Computational mutation trials of a minibinder against an actinomycetotal carrier domain-containing protein

The target was a carrier domain-containing protein from Actinomycetota, and its sequence was: MTDRIPSPSDKQADDVVSMLLAAIAEVAPELEPELADLDHDIDFWIELQLDSMDHLAVMTQLCEQTGREIPERDYPRLTTVNALRGYLTSEIT
The binder, a 64-residue minibinder, started from this sequence: RREYTREEIIEAMRRLARAYAEANPSLREFVEEYLDRIAEEEDGMTNEELRESFRVFFRELARR

Structure prediction before any mutation:
């Protein structure tokens, strides 16, 4: 009874989201209280007022935690929580 | 918020600007002209001024 777990991609997606939010909190700890209410479909770089320094730091930590590489040419289109979740979970297939 | 060295600030800006130029080649001239100006002017700017200039520049890149 283990051939089809209802949410295997949901567990993986939840891990990616958790790692992203943890990376944001590591880079800018003062933002941690705001992360629980963060809309996953907005541009969080803008909403949280993260600049290019924070951007690279967050992506570096996210890549280290997931063990994945994200080419910097893709950064301009990875601006929402859901975009990063989809990007990082789709590469597993 | 973390404090960064001048070298870290400039490196981060150059990497993200390059990423935008690679993702959208029509932005390359705009990016290169900005990077050339910063290279000439950064000695006269504080780290805070550099970060603000980069933030404004990258919001403009995202709008295009």
């Amino acid at each position: 009874m283990t051939d089809r777990i209802p949410s295997p991609s949901d567990k993986q997606a939840d891990d990616v989201v958790s790692m992203l939010l943890a990376a944001i909190a590591e880079v800018a700890p003062e933002l941690e209280p705001e992360l629980a209410d963060l809309d996953h479909d907005i541009d969080f770089w803008i909403e949280l007022q993260l600049d290019s320094m924070d951007h690279l730091a967050v992506m570096t930590q996210l890549c280290e935690q997931t063990g994945r590489e994200i080419p910097e040419r893709d950064y301009p289109r990875l601006t929402t929580v859901n975009a990063l979740r989809g990007y990082l979970t789709s590469e597993i297939t | 918020r973390r404090e960064y060295t001048r070298e870290e600030i400039i490196e981060a800006m150059r990497r993200l600007a390059r990423a935008y130029a690679e993702a959208n080649p029509s932005l390359r001239e705009f990016v290169e002209e900005y990077l050339d100006r910063i290279a000439e002017e950064e000695d006269g700017m504080t780290n805070e001024e550099l970060r603000e200039s980069f933030r404004v520049f990258f919001r403009e890149l995202a709008r295009r």
Both the structures and the effects on binding described here were computed from models, and none has been tested by experiment.

The first trial made the mutation Arg1Ser in the loop that opens the binder, with the starting sequence as the working design. It was predicted to be tolerated, scoring about level, and was not carried forward. Arg1 had packed on target Ala28 and formed salt bridges with target Glu30 and Asp54; Ser1 only grazed Val27 and Asp54. Binder Phe54 and Phe58 gained packing on target Ser52 and His55, which may have offset the lost charge pairing.

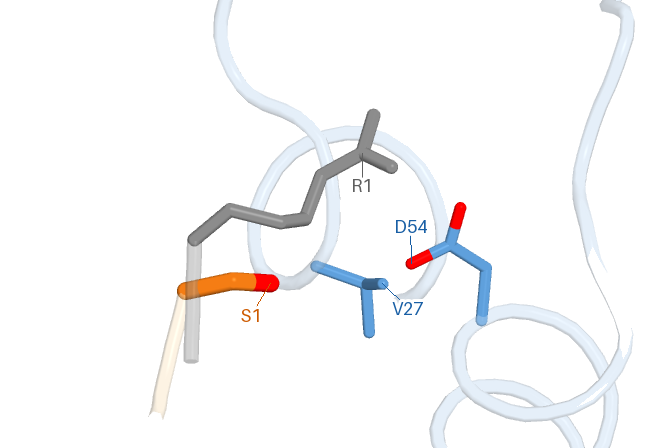
Close-up of Arg1Ser, with the old side chain in gray, the new one in orange and target residues Val27 and Asp54 in blue. The close-ups each come from a single predicted structure, whose polar contacts are dashed; the description keeps to bonds found in a majority of the models.

The second trial combined Ala12Gly, in the first helix, with Arg64Gln, at the C-terminal end. The pair ranked higher than the working design and replaced it. Ala12 had packed on target Met53 and Leu56, whereas Gly12 touched them only lightly; residue 64 had no steady target contact before or after. Elsewhere, binder Arg2 gained a backbone-to-backbone hydrogen bond with target Val27 and packed on it, and binder Arg55 packed on target Asp51. These gains may have outweighed the loss at position 12, but the trial cannot say which mutation mattered.

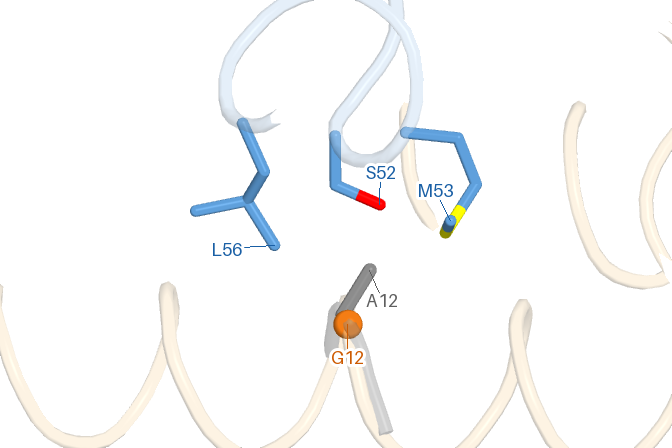
Close-up of Ala12Gly, with target residues Ser52, Met53 and Leu56.

The third trial returned to the first residue with Arg1Met. It was predicted to bind more weakly, and the working design stayed as it was. Arg1 now packed on target Ala28 and Asp54 and paired with Glu30 and Asp54; Met1 kept only a faint contact with Glu30, and the Arg2 hydrogen bond to Val27 disappeared. Methionine cannot replace a positive charge beside two acids, a likely part of the cause. Since Ser1 was tolerated in the earlier background, charge loss alone may not be the whole story.

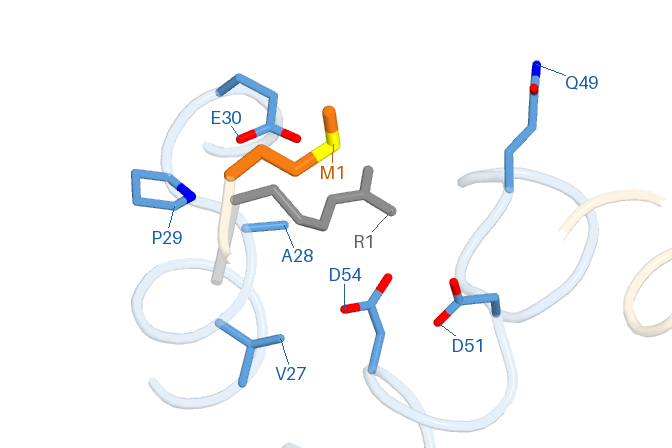
Close-up of Arg1Met, with target residues including Val27, Glu30, Asp51 and Asp54.

Glu8Phe, on the first helix, came fourth. It scored below the working design and was dropped. Glu8 had only brushed target Met53, and Phe8 made similarly light contact with Met53, Leu56 and Ala57. Binder Tyr4 gained a hydrogen bond to target Asp54 and packing on Ala57, while Arg1 lost its packing on Asp54. These mixed changes do not clearly explain the result, though the large aromatic ring evidently found no firm seat.

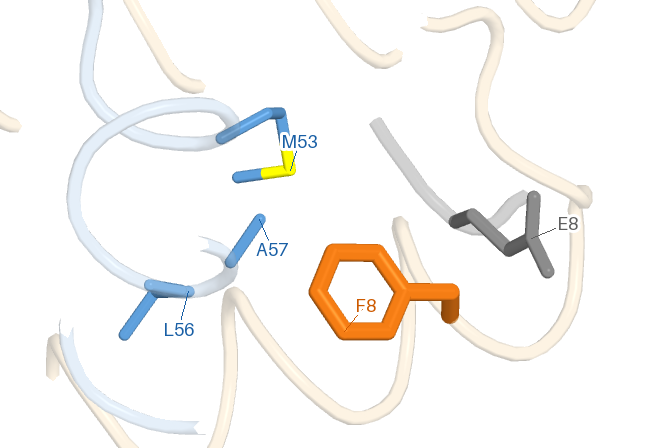
Close-up of Glu8Phe, with target residues Met53, Leu56 and Ala57.

The fifth trial tested Arg1Leu. This mutation was expected to reduce affinity, so Arg1 was retained. Leu1 lost both salt bridges and only skimmed target Glu26 and Val27. Binder Arg2 shifted to pair with target Glu30 and Asp54 and to pack on Ala28, but it gave up its hydrogen bond with Val27, and Arg55 stopped packing on Asp51. One inference is that a neighboring arginine could not fully cover for the missing one.

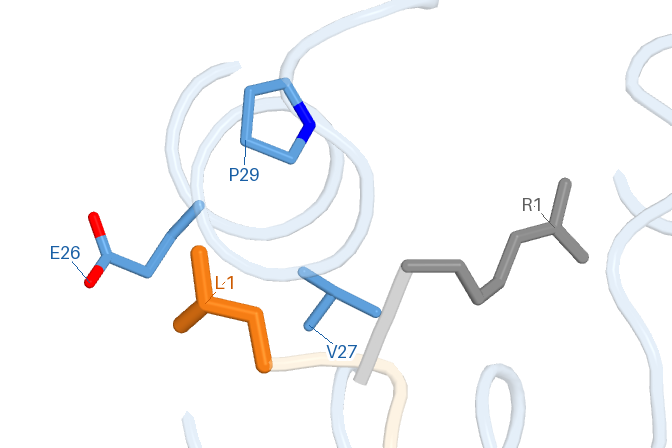
Close-up of Arg1Leu, with the old binder laid onto the new pose and target residues Glu26, Val27 and Pro29.

In the sixth trial the neighboring loop residue was changed by Arg2Lys. Its predicted effect was neutral, and it was not adopted. Both side chains packed on target Val27, and the backbone hydrogen bond to that residue persisted. The result is in keeping with the swap of one positively charged residue for another.

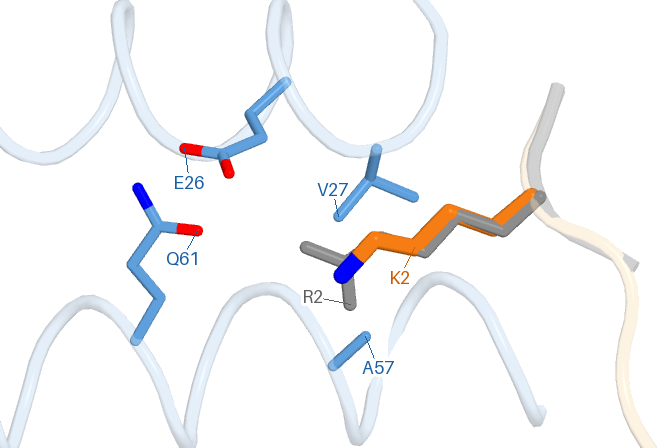
Close-up of Arg2Lys, with target residues Glu26, Val27, Ala57 and Gln61.

The seventh trial placed a longer, polar side chain on the first helix with Ala19Gln. It ranked lower than the working design, which was left unchanged. Both residues packed on target Glu72, but around them binder Leu16 lost its packing on target Ser52 and His55, and Glu22 lost Arg73. New hydrogen bonds from Tyr4 to Asp54 and from Arg15 to Thr60, with added Tyr4 packing on Ala57, did not compensate in the prediction. The extra bulk may have disturbed the neighboring contacts.

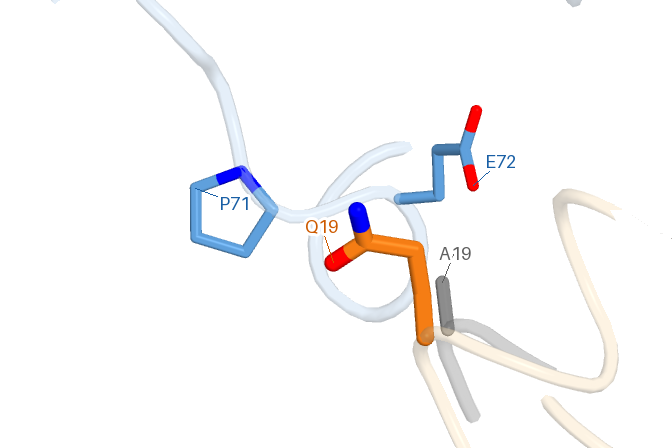
Close-up of Ala19Gln, with the old binder laid onto the new pose and target residues Pro71 and Glu72.

Arg2Tyr and Tyr20Val were tried together in the eighth trial, one in the opening loop and the other on the first helix. The combination was predicted to be damaging and was discarded. Tyr2 kept both the backbone hydrogen bond and the packing on target Val27. At position 20, contact moved from target Pro76 to Arg73, and Leu16 exchanged its packing on Ser52 and His55 for packing on Glu72. Glu22 also lost Arg73, while Tyr4 and Arg15 gained hydrogen bonds to Asp54 and Thr60. The smaller, non-aromatic valine may have contributed, but the two mutations were not separated.

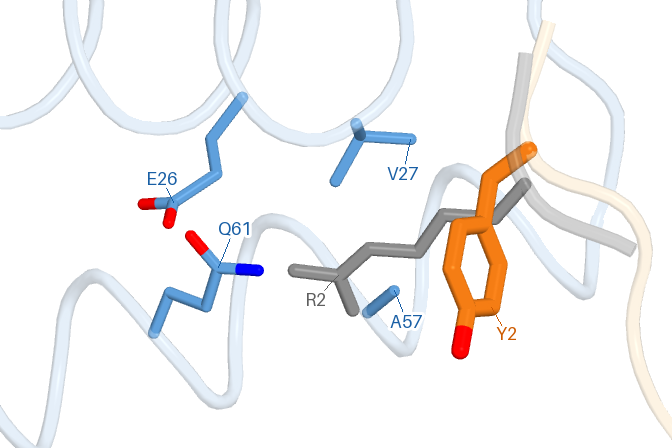
Close-up of Arg2Tyr, with target residues Glu26, Val27, Ala57 and Gln61.

The ninth trial paired Leu16Glu with Ala19Leu, both on the first helix. It was predicted to bind more weakly, and neither mutation was kept. Leu16 had packed on target Ser52, His55 and Tyr75, and Ala19 on Glu72. The model did not place the new side chains reliably, so their contacts cannot be compared. Exchanging a greasy residue for a charged one is a plausible contributor, though the separate effects are unknown.

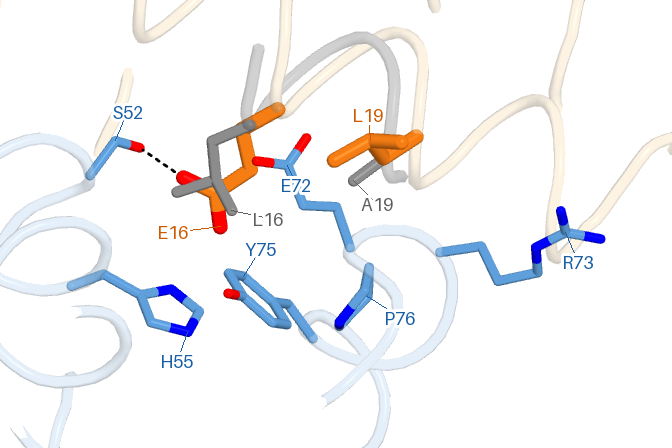
Close-up of Leu16Glu and Ala19Leu, with target residues including Ser52, His55, Glu72 and Tyr75.

The tenth trial moved to the third helix with Arg51Tyr. It scored below the working design and was rejected. Arg51 had packed on target Asp51 and formed salt bridges with Asp51 and Asp54; Tyr51 still packed on Asp51 but had no charge to pair with either acid. Packing by binder Ile9 on Met53 and by Arg55 on Asp51 was lost as well. Loss of the positive charge is the simplest explanation.

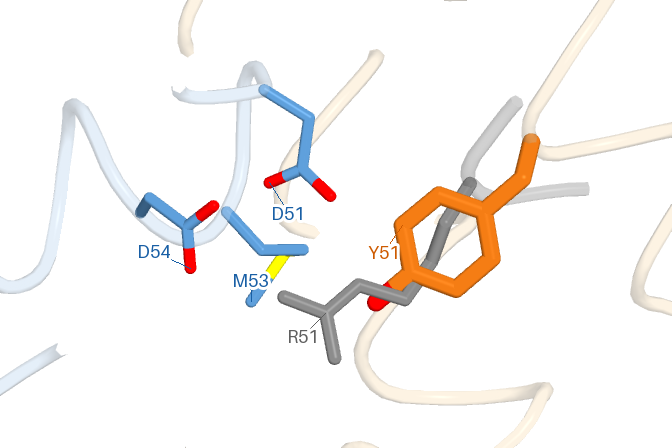
Close-up of Arg51Tyr, with target residues Asp51, Met53 and Asp54.

The eleventh trial joined Arg15Glu and Ala19Pro on the first helix. Together they were expected to reduce affinity, and the working design was kept. Arg15 had packed on target Leu56 and paired with Glu72, while Glu15 only grazed both. Pro19 still packed on Glu72, but three other binder contacts went: Leu16 with His55, Tyr20 with Pro76, and Glu22 with Arg73. Placing like charges together at position 15 and a helix-disrupting proline at 19 could each have hurt; their shares cannot be told apart.

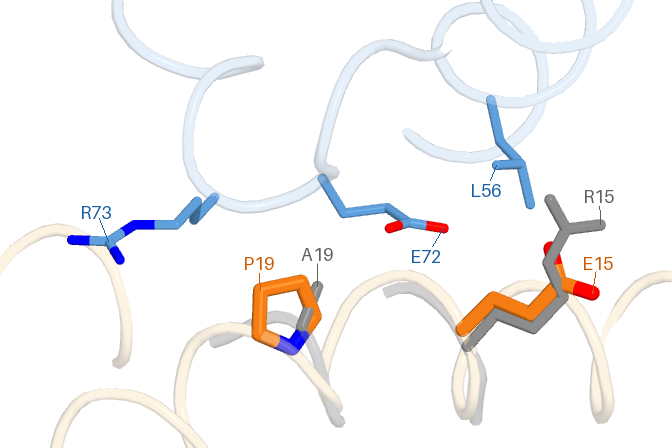
Close-up of Arg15Glu and Ala19Pro, with the old binder laid onto the new pose and target residues Leu56, Glu72 and Arg73.

Arg55Lys, on the third helix, was the twelfth trial. It ranked level with the working design and was not carried forward. Arg55 had packed on target Gln49 and Asp51; Lys55 kept only Asp51, while binder Arg15 gained packing on Glu72. Keeping a positive charge near Asp51 probably helped make the change tolerable.

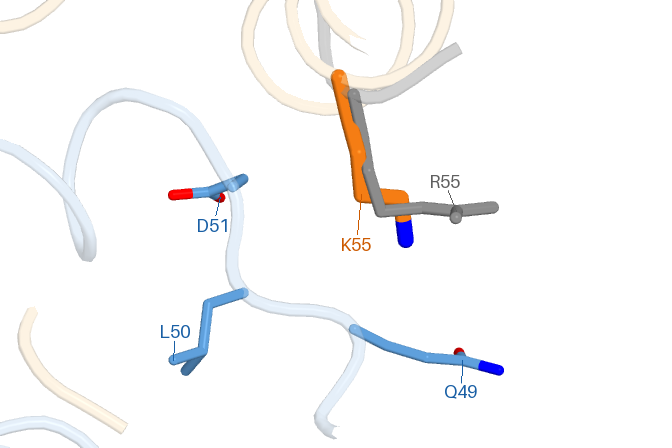
Close-up of Arg55Lys, with target residues Gln49, Leu50 and Asp51.

The thirteenth trial enlarged a residue near the end of the first helix with Ala23Leu. No clear change in affinity was predicted, and Ala23 stayed. Ala23 had packed on target Pro76, and Leu23 reached Arg77 as well. Against this, Arg2 lost its hydrogen bond and packing with Val27, and Ala19 lost its packing on Glu72. The added greasy contact may simply have been balanced by those losses.

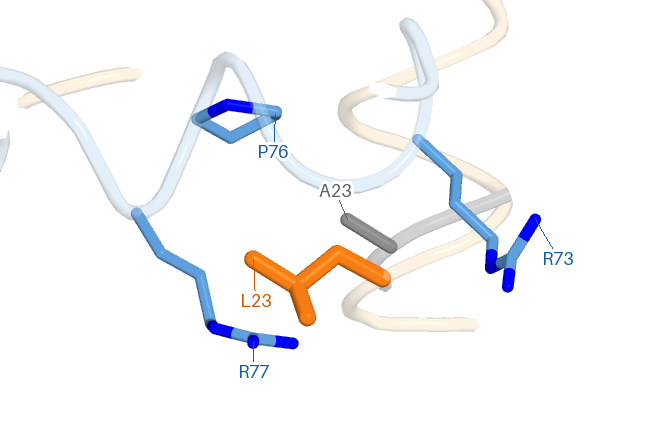
Close-up of Ala23Leu, with target residues Arg73, Pro76 and Arg77.

The fourteenth trial made the small change Glu11Asp on the first helix. It was predicted to bind far more tightly and became the working design. Neither side chain had a steady target contact, so any benefit would have to be indirect. Binder Phe54 gained packing on target Asp51 and Ser52, and Phe58 on Ile46, while Arg2 lost its contacts with Val27 and Ala19 its packing on Glu72. These shifts do not fully account for so large an effect.

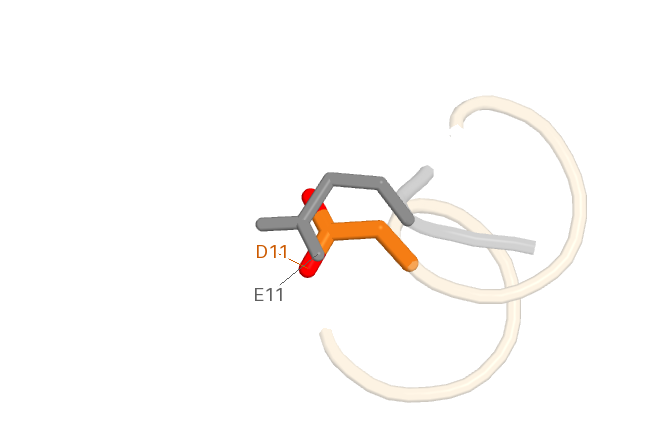
Close-up of Glu11Asp, where no target residue is close enough to be drawn.

The fifteenth trial changed the third helix with Phe58Met. It was predicted to be advantageous and was carried forward. Phe58 had packed on target Ile46, which Met58 touched only lightly, while Leu16 gained packing on Leu56. Less aromatic bulk may have let the helices settle better, but the contacts give only weak support for that.

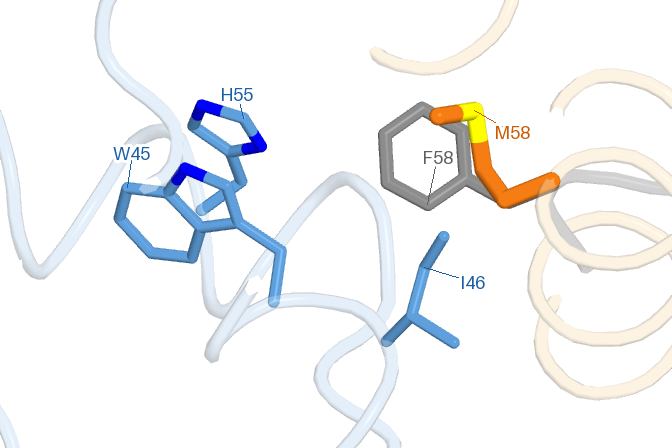
Close-up of Phe58Met, with target residues Trp45, Ile46 and His55.

The last trial was Glu8Ser, on the first helix. It was predicted to be tolerated, with no clear gain, and was not adopted. Both Glu8 and Ser8 touched target Met53 only lightly, and Arg51 lost its packing on that residue. The small local change fits the position's minor role at the interface.

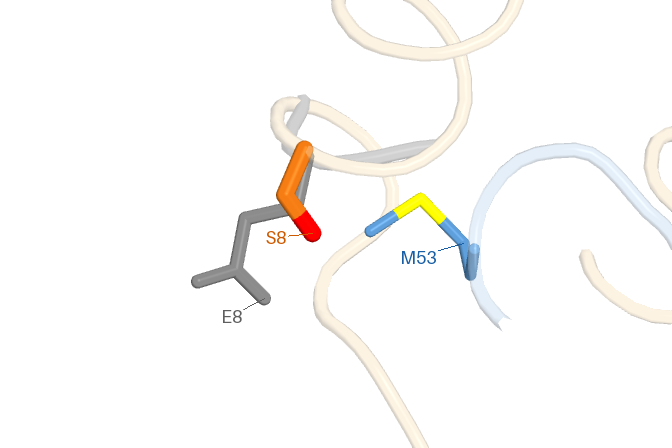
Close-up of Glu8Ser, with target residue Met53.

The best design was therefore the one from the fifteenth trial, carrying Ala12Gly, Arg64Gln, Glu11Asp and Phe58Met. It ranked far above the starting design, and its interface was modeled with confidence. Its sequence was: RREYTREEIIDGMRRLARAYAEANPSLREFVEEYLDRIAEEEDGMTNEELRESFRVFMRELARQ

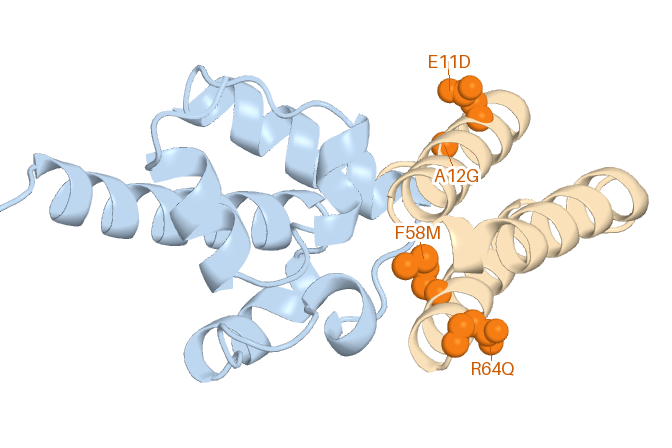
The whole final complex, with the target in pale blue, the binder in pale orange and the side chains that differ from the start as orange spheres.

The predictions favored a binder that set positive charge against the target's acids. Arg1 faced Glu30 and Asp54, Arg51 faced Asp51 and Asp54, Arg55 faced Asp51, and Arg15 faced Glu72. Greasy replacements at position 1 ranked lower, although serine was tolerated in the starting background. Tyrosine was unfavorable at 51, lysine was tolerated at 55, and glutamate at 15 was tested only alongside a proline. Between these charges, Tyr4, Ile9 and Leu16 supplied packing around Met53, Leu56 and their neighbors, and Phe54 covered Asp51 and Ser52.

Near Pro76, the predictions favored alanine at 19: glutamine ranked lower alone, and leucine and proline did so in combinations. Tyr20 also packed there, though its replacement was never isolated, while position 23 accepted alanine or leucine. Phenylalanine was best avoided at 8, and methionine was preferred to phenylalanine at 58. Finally, Glu11Asp showed that a residue without target contact can matter greatly in the predictions, even when the reason remains unclear.